# Designing a minibinder for prefoldin subunit beta

A lone tyrosine, the only aromatic residue at this site on prefoldin subunit beta, sits on a strand among small aliphatic side chains. Beside it runs a helix bearing glutamines, threonines and leucines. A 64-residue minibinder addresses both surfaces.

Target sequence: MAENIQQQIMEFEKNRNQLLGISAQKQQLQVQSQTLKITLEELDKTTEKQVYKATGNILILADTDKVKKETKEKMESADLRLKTIVKQEESLVNKLNKLRSEIETAQKELMGNQVIQADDGEKKAKK

Starting binder sequence: SVDFVFFLGGKDGEPDGKTPREAAEEILAFLRNNPNVREVEFIAPSEEDAEEVMRLLQELRAQQ

Predicted starting complex, target first:
Amino acid sequence: MAENIQQQIMEFEKNRNQLLGISAQKQQLQVQSQTLKITLEELDKTTEKQVYKATGNILILADTDKVKKETKEKMESADLRLKTIVKQEESLVNKLNKLRSEIETAQKELMGNQVIQADDGEKKAKK
Amino acid sequence: SVDFVFFLGGKDGEPDGKTPREAAEEILAFLRNNPNVREVEFIAPSEEDAEEVMRLLQELRAQQ
Repeated sequence: MAENIQQQIMEFEKNRNQLLGISAQKQQLQVQSQTLKITLEELDKTTEKQVYKATGNILILADTDKVKKETKEKMESADLRLKTIVKQEESLVNKLNKLRSEIETAQKELMGNQVIQADDGEKKAKK
Repeated sequence: SVDFVFFLGGKDGEPDGKTPREAAEEILAFLRNNPNVREVEFIAPSEEDAEEVMRLLQELRAQQ
């Protein structure tokens, strides 16, 4: 009984840690999708046939049309991944709510049993 | 890391908006709000603006 509650608490903490990771990934995907959309909109406005891509200390000249295509593909991929992560987050939240309720119920039952047993022991200790 | 892409605005002389400093500050604010992101990619219509943003990012991050 006490070991079962301990296992439920460990499972709760495991899933809570997973949710923290999933929520961070969701935020990153939301920001990634937003920045890619803004970049694609600006690329559609530019008249330059070539643009510069910069990462760290590396600067690369690239065709604007190719960068537009790459940016659109990255945006669509990020949006698809975001749909999946939202479902995973929702599933973890539901699981945590169920585990919390189960743990609370088991704890109340354990505390009630301990009180009843202590009362019985006191009666028999009278001599 | 390179999955995050920013656009720096237009080439010098075009009415596109953002200065290199404004772009660098926006990227730094993004990185502060997203500590798991170590590196970003940005796109600029001119070499001069791209190099200035790269320089500013290195300079401002070293101050933190």

All structures and outcomes here are computed by a model and have not been measured. Each candidate is compared with the parent, the best design up to that point, and every substitution is in the binder.

## 1. Phe7Lys and Lys11Asn

Under Phe7Lys and Lys11Asn, predicted affinity falls sharply. In the parent, Phe7 on the first strand lies against target Thr39, Glu42 and Leu43, and loop residue Lys11 forms a salt bridge with target Glu48. The candidate has no reliable placement. Losing the ring, the salt bridge or both may be responsible.

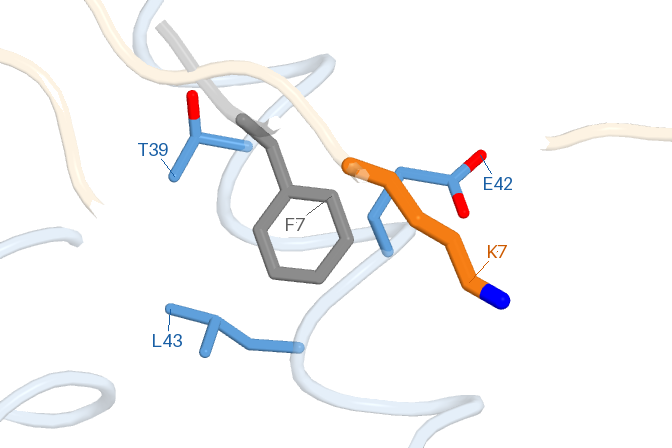
Phe7Lys, overlaid on the parent's pose near target Thr39, Glu42 and Leu43, with the old side chain gray, the new one orange and the target's residues blue. The close-ups each come from a single predicted structure, whose polar contacts are dashed; the text counts only contacts that most of the models share.

## 2. Asn36Gln and Gln58Tyr

Adding Asn36Gln and Gln58Tyr should leave binding about the same. Loop residue 36 gives up a glancing contact with target Gln28, and residue 58, on the second helix, loses its hydrogen bond to target Asn57. Both interactions appear dispensable. The parent stays.

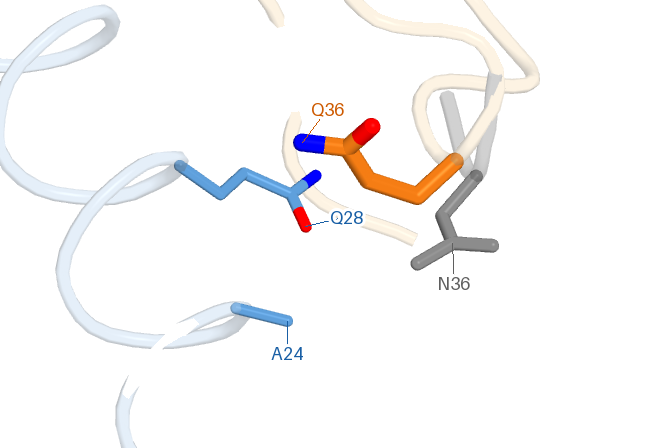
Asn36Gln near target Ala24 and Gln28.

## 3. Val40Leu

The predicted effect of Val40Leu is neutral. Either side chain on the second strand only grazes target Ala54, Thr55 and Gly56, so the extra carbon finds little to cover. A few first-strand contacts lapse without evident cost, and the parent stays.

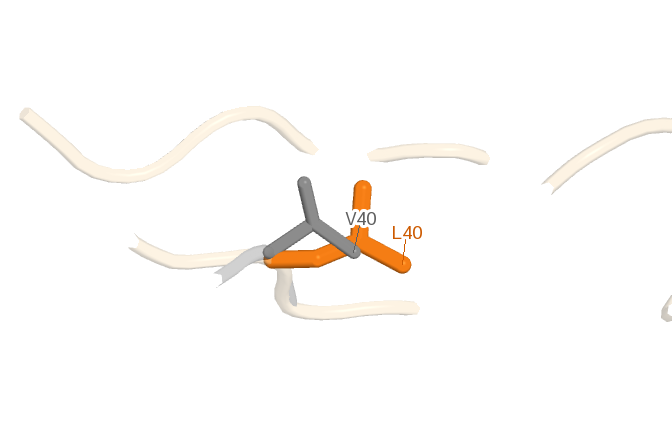
Val40Leu, with no target residue close enough to be drawn.

## 4. Val5Thr and Phe42Ile

Under Val5Thr and Phe42Ile, modelled affinity rises. Residue 5 keeps its packing against target Thr39 but loses Leu36 and its backbone hydrogen bonds to Thr35 and Thr39. Residue 42 stops packing against target Ala54 while preserving their backbone pairing. Binder Ile43 trades target Leu43 for Thr39 and Lys53.

Both new residues are beta-branched and suit strands, which may help seat the sheet, though neither can be credited alone. This candidate becomes the parent.

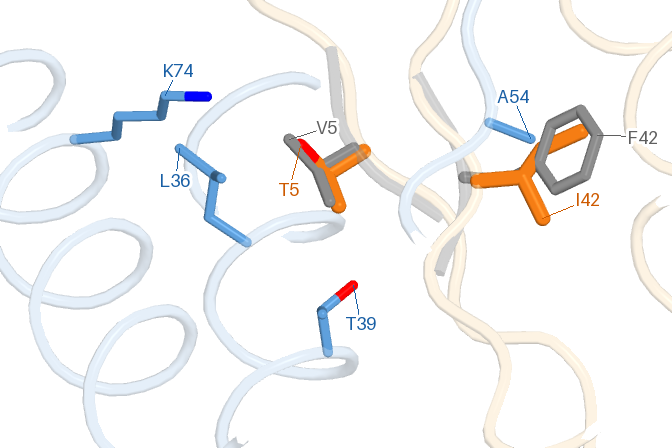
Val5Thr and Phe42Ile with target Leu36, Thr39, Ala54 and Lys74.

## 5. Ala50Gly

Adding Ala50Gly should weaken binding. The alanine, in the second helix, brushes target Tyr52, Ala54 and Leu59, and glycine no longer reaches Tyr52. Removing the methyl group probably leaves a gap and makes the helix less stable. The parent stays.

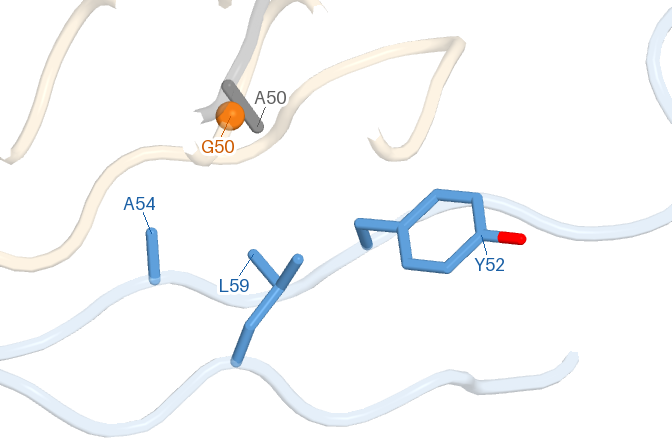
Ala50Gly beside target Tyr52, Ala54 and Leu59.

## 6. Pro45Glu

The computed effect of Pro45Glu is positive. Proline only skims the target around Thr46, Glu48, Val51 and Tyr52. Glutamate reaches from the same loop position to hydrogen-bond with target Thr46 and rest against Glu48, contacts that apparently outweigh any repulsion between the acids. This candidate becomes the parent.

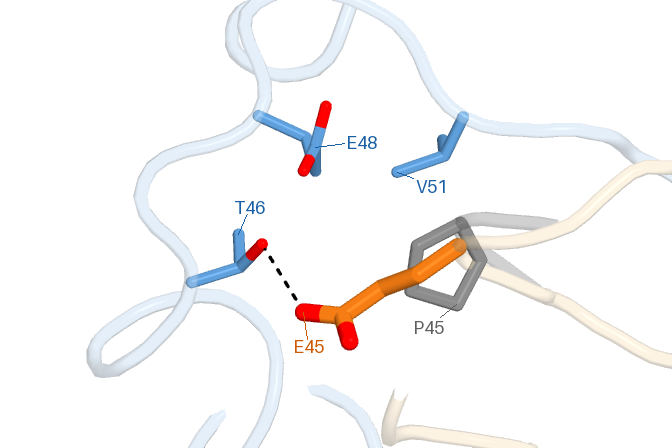
Pro45Glu with target Thr46, Glu48 and Val51.

## 7. Glu41Tyr and Met54Leu

Under Glu41Tyr and Met54Leu, predicted affinity drops steeply. Residue 41, previously in light contact, now presses against target Val51, Lys53 and Val67. On the second helix, Leu54 keeps target Asn57 and Leu59 but loses methionine's contacts with Ala54 and Ile58.

The pose shifts: binder Val40 and Ile42 now pair with target Ala54 and Tyr52, a slip of two residues, and binder Phe4 loses its contacts. The tyrosine may pull the strand out of register, although its role is not isolated. The parent stays.

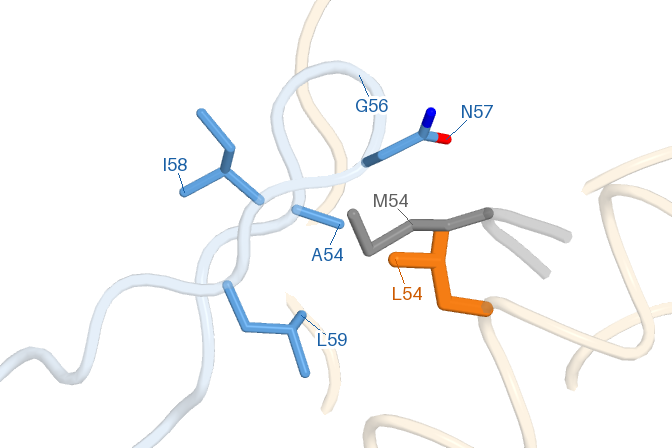
Met54Leu with target Ala54, Gly56, Asn57, Ile58 and Leu59.

## 8. Phe4Lys and Lys11Leu

Adding Phe4Lys and Lys11Leu should make binding much weaker. Phe4 spreads across target Gln28, Val31 and Gln32, whereas lysine contacts and hydrogen-bonds to Thr35. Residue 11 has no persistent contact in either design, so the lost aromatic surface is the likelier cause. The parent stays.

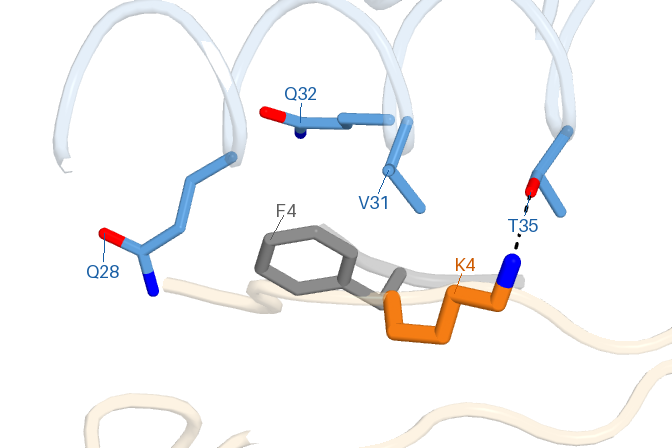
Phe4Lys with target Gln28, Val31, Gln32 and Thr35.

## 9. Gln58Asn

The modelled effect of Gln58Asn is neutral. The shorter amide still hydrogen-bonds to target Asn57, so the interface changes little. The parent stays.

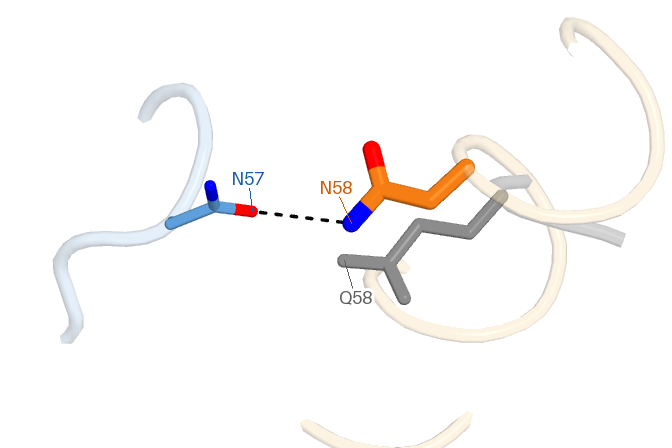
Gln58Asn beside target Asn57.

## 10. Glu41Gln and Glu47Arg

Under Glu41Gln and Glu47Arg, predicted affinity holds about level. Residue 41 remains in loose contact with target Lys53, Ala54, Thr55 and Lys74. Residue 47, on the second helix, lies against target Tyr52 and Leu59 with either charge, suggesting that its carbon chain does the work. The parent stays.

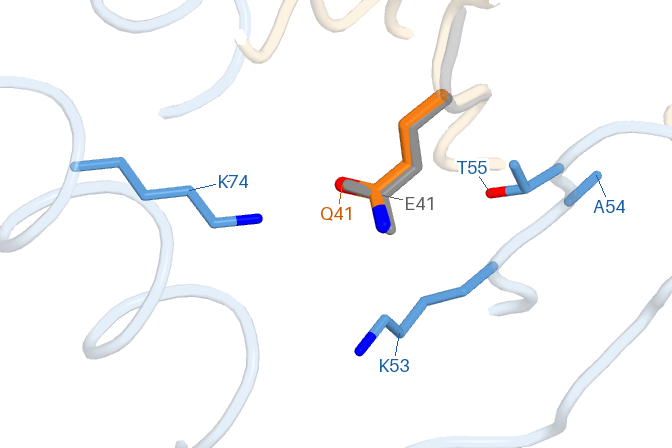
Glu41Gln near target Lys53, Ala54, Thr55 and Lys74.

## 11. Phe4Tyr

Adding Phe4Tyr should make little difference to binding. The ring still covers target Gln28, Val31 and Gln32, and a hydrogen bond forms to the Gln28 backbone. That bond may merely repay the cost of displacing water. The parent stays.

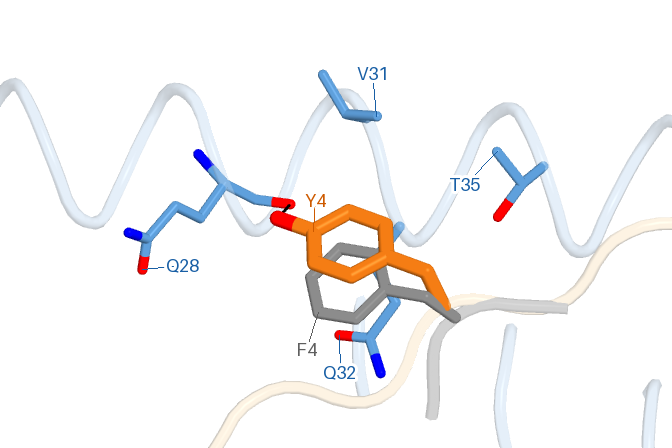
Phe4Tyr with target Gln28, Val31, Gln32 and Thr35.

## 12. Phe7Tyr and Ala44Gln

The predicted effect of Phe7Tyr and Ala44Gln is strongly negative. In the parent, Phe7 meets target Thr39, Glu42 and Leu43, while Ala44 pairs with the backbone of target Tyr52. The model cannot place the candidate with confidence. Either larger, more polar side chain could crowd the interface. The parent stays.

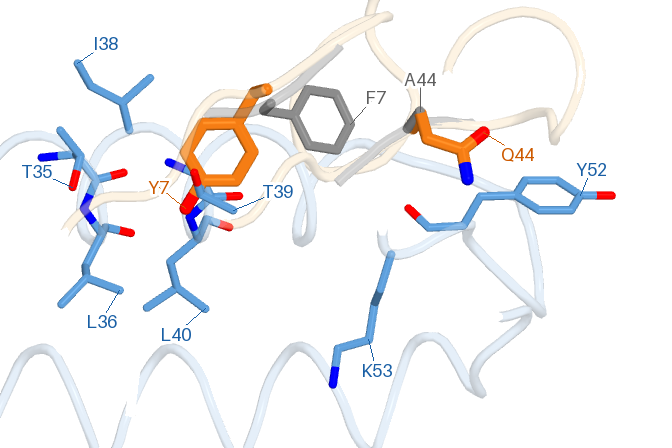
Phe7Tyr and Ala44Gln, overlaid on the parent's pose near target Thr35, Leu36, Ile38, Thr39, Leu40, Tyr52 and Lys53.

## 13. Ile43Asp

Under Ile43Asp, modelled affinity falls sharply. Isoleucine on the second strand nestles among target Thr39, Val51, Lys53 and Val67, and with aspartate no dependable pose emerges. A carboxylate is probably too costly to bury in this largely nonpolar pocket, even near a lysine. The parent stays.

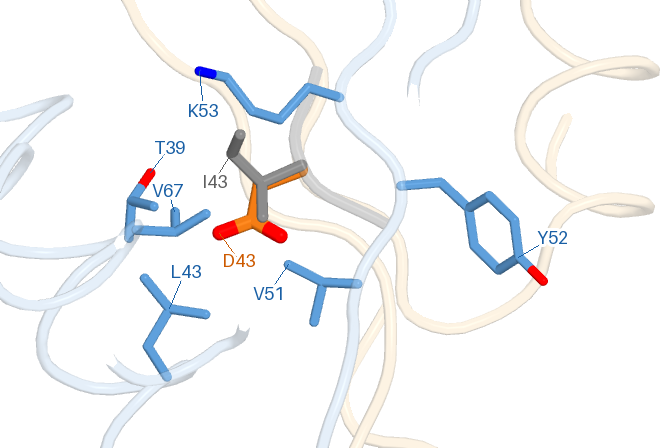
Ile43Asp, overlaid on the parent's pose among target Thr39, Leu43, Val51, Tyr52, Lys53 and Val67.

## 14. Glu39Ser and Glu47Asp

Adding Glu39Ser and Glu47Asp should weaken binding. On the second strand, serine loses glutamate's contact with target Thr55 and its hydrogen bond to the Gly56 backbone. Asp47 keeps target Tyr52 but not Leu59. Shorter reach at either position could explain the result. The parent stays.

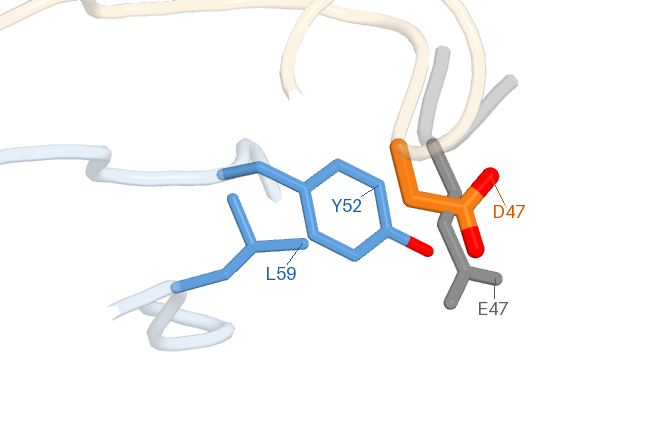
Glu47Asp beside target Tyr52 and Leu59.

## 15. Asp16Arg and Phe30Leu

The computed effect of Asp16Arg and Phe30Leu is positive. Loop residue 16, previously without a lasting contact, forms a salt bridge with target Glu42. On the first helix, Leu30 only brushes target Val31, where phenylalanine sat snugly. Binder Val2 and Phe6 gain contacts with the target helix, while Phe4 loses target Gln28 and Glu39 loses target Thr55. The new charge pair is a plausible cause, but is not tested alone. This candidate becomes the parent.

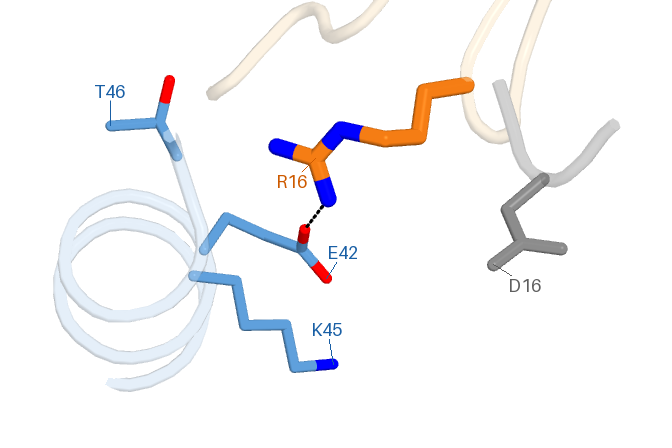
Asp16Arg with target Glu42, Lys45 and Thr46.

## 16. Ser1Val and Glu51Leu

Under Ser1Val and Glu51Leu, predicted affinity scarcely moves. The terminal residue still only grazes target Arg81. Residue 51, on the second helix, leans on target Leu59 as either glutamate or leucine, so greater hydrophobicity brings no evident reward. The parent stays.

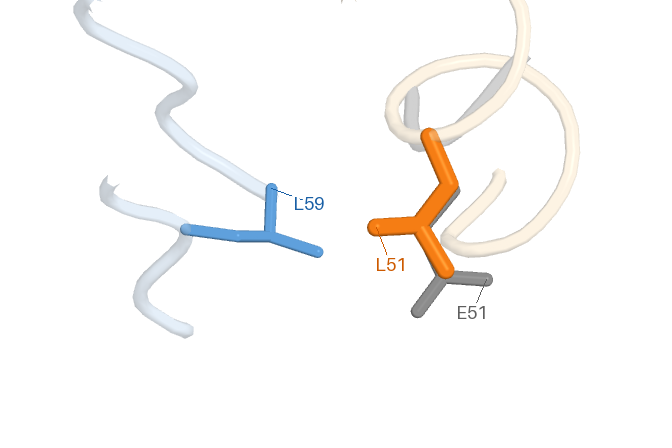
Glu51Leu beside target Leu59.

## 17. Asn36Asp and Glu47Lys

Adding Asn36Asp and Glu47Lys should leave binding essentially unchanged. Residue 36 remains marginal to target Gln28. Lys47 preserves the contacts with target Tyr52 and Leu59, again suggesting that length matters more than charge here. The parent stays.

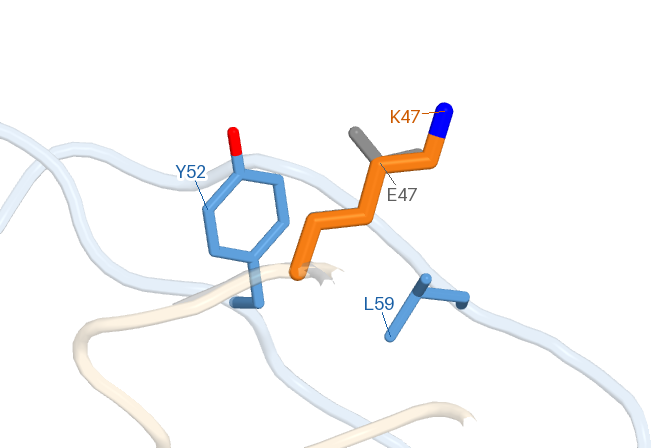
Glu47Lys beside target Tyr52 and Leu59.

## 18. Glu41Gln and Ala44Arg

The predicted effect of Glu41Gln and Ala44Arg is negative. In this parent, Glu41 forms salt bridges with target Lys53 and Lys74, which glutamine gives up. Arg44 keeps the backbone pairing with target Tyr52, but contacts rearrange along the first strand, with binder Phe7 losing target Thr39.

Glu41Gln was tolerated in candidate 10, whose parent lacked those salt bridges, so either the lost charge or arginine's bulk may be responsible. The parent stays.

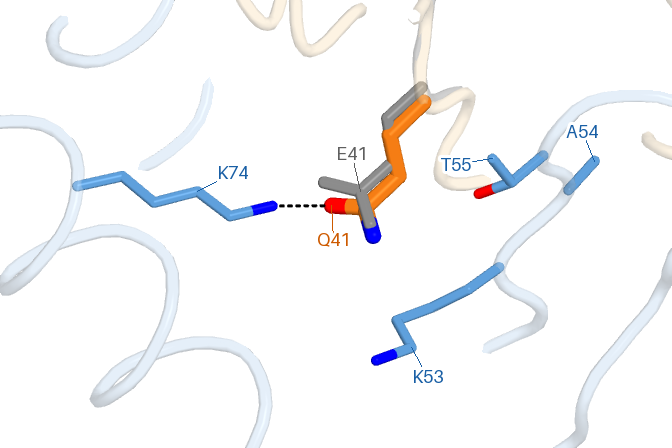
Glu41Gln near target Lys53, Ala54, Thr55 and Lys74.

## What the target wants from a binder

The best design is candidate 15, carrying Val5Thr, Asp16Arg, Phe30Leu, Phe42Ile and Pro45Glu. It is predicted to bind far better than the starting design, with a confidently modelled interface.

Final binder sequence: SVDFTFFLGGKDGEPRGKTPREAAEEILALLRNNPNVREVEIIAESEEDAEEVMRLLQELRAQQ

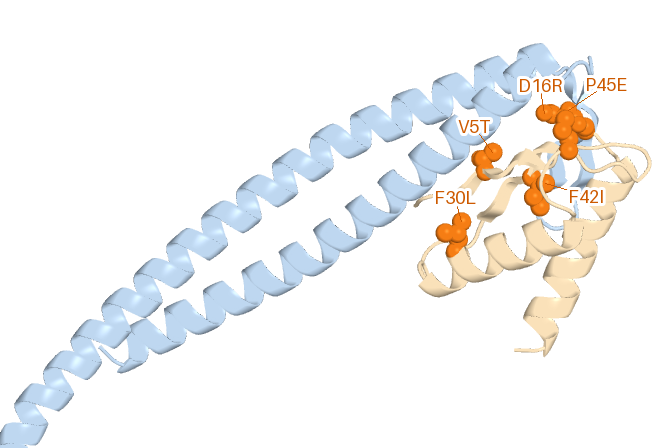
The final complex, with the target pale blue, the binder pale orange and side chains that differ from the start shown as orange spheres.

The predictions favor a binder strand held in register, with residues 42 and 44 paired to the backbone of target Ala54 and Tyr52, and a hydrophobic Ile43 between them. Along the target helix they favor an aromatic ring at binder position 4, threonine at 5 and phenylalanine at 7. Against target Leu59 and its neighbors, they favor a long side chain of either charge at 47, alanine at 50 and methionine at 54.

Around these contacts, the favored polar residues are binder Glu45 beside target Thr46, Arg16 opposite target Glu42, and Glu41 by target Lys53 and Lys74. Binder positions 1, 36, 40, 51 and 58 appear tolerant of the changes tried.

The clearest things to avoid are aspartate at binder position 43 and glycine at 50. Paired substitutions also argue, less certainly, against lysine at 4, replacing Phe7, an aromatic ring at 41, bulk at 44, and shortening residues 39, 47 or 54.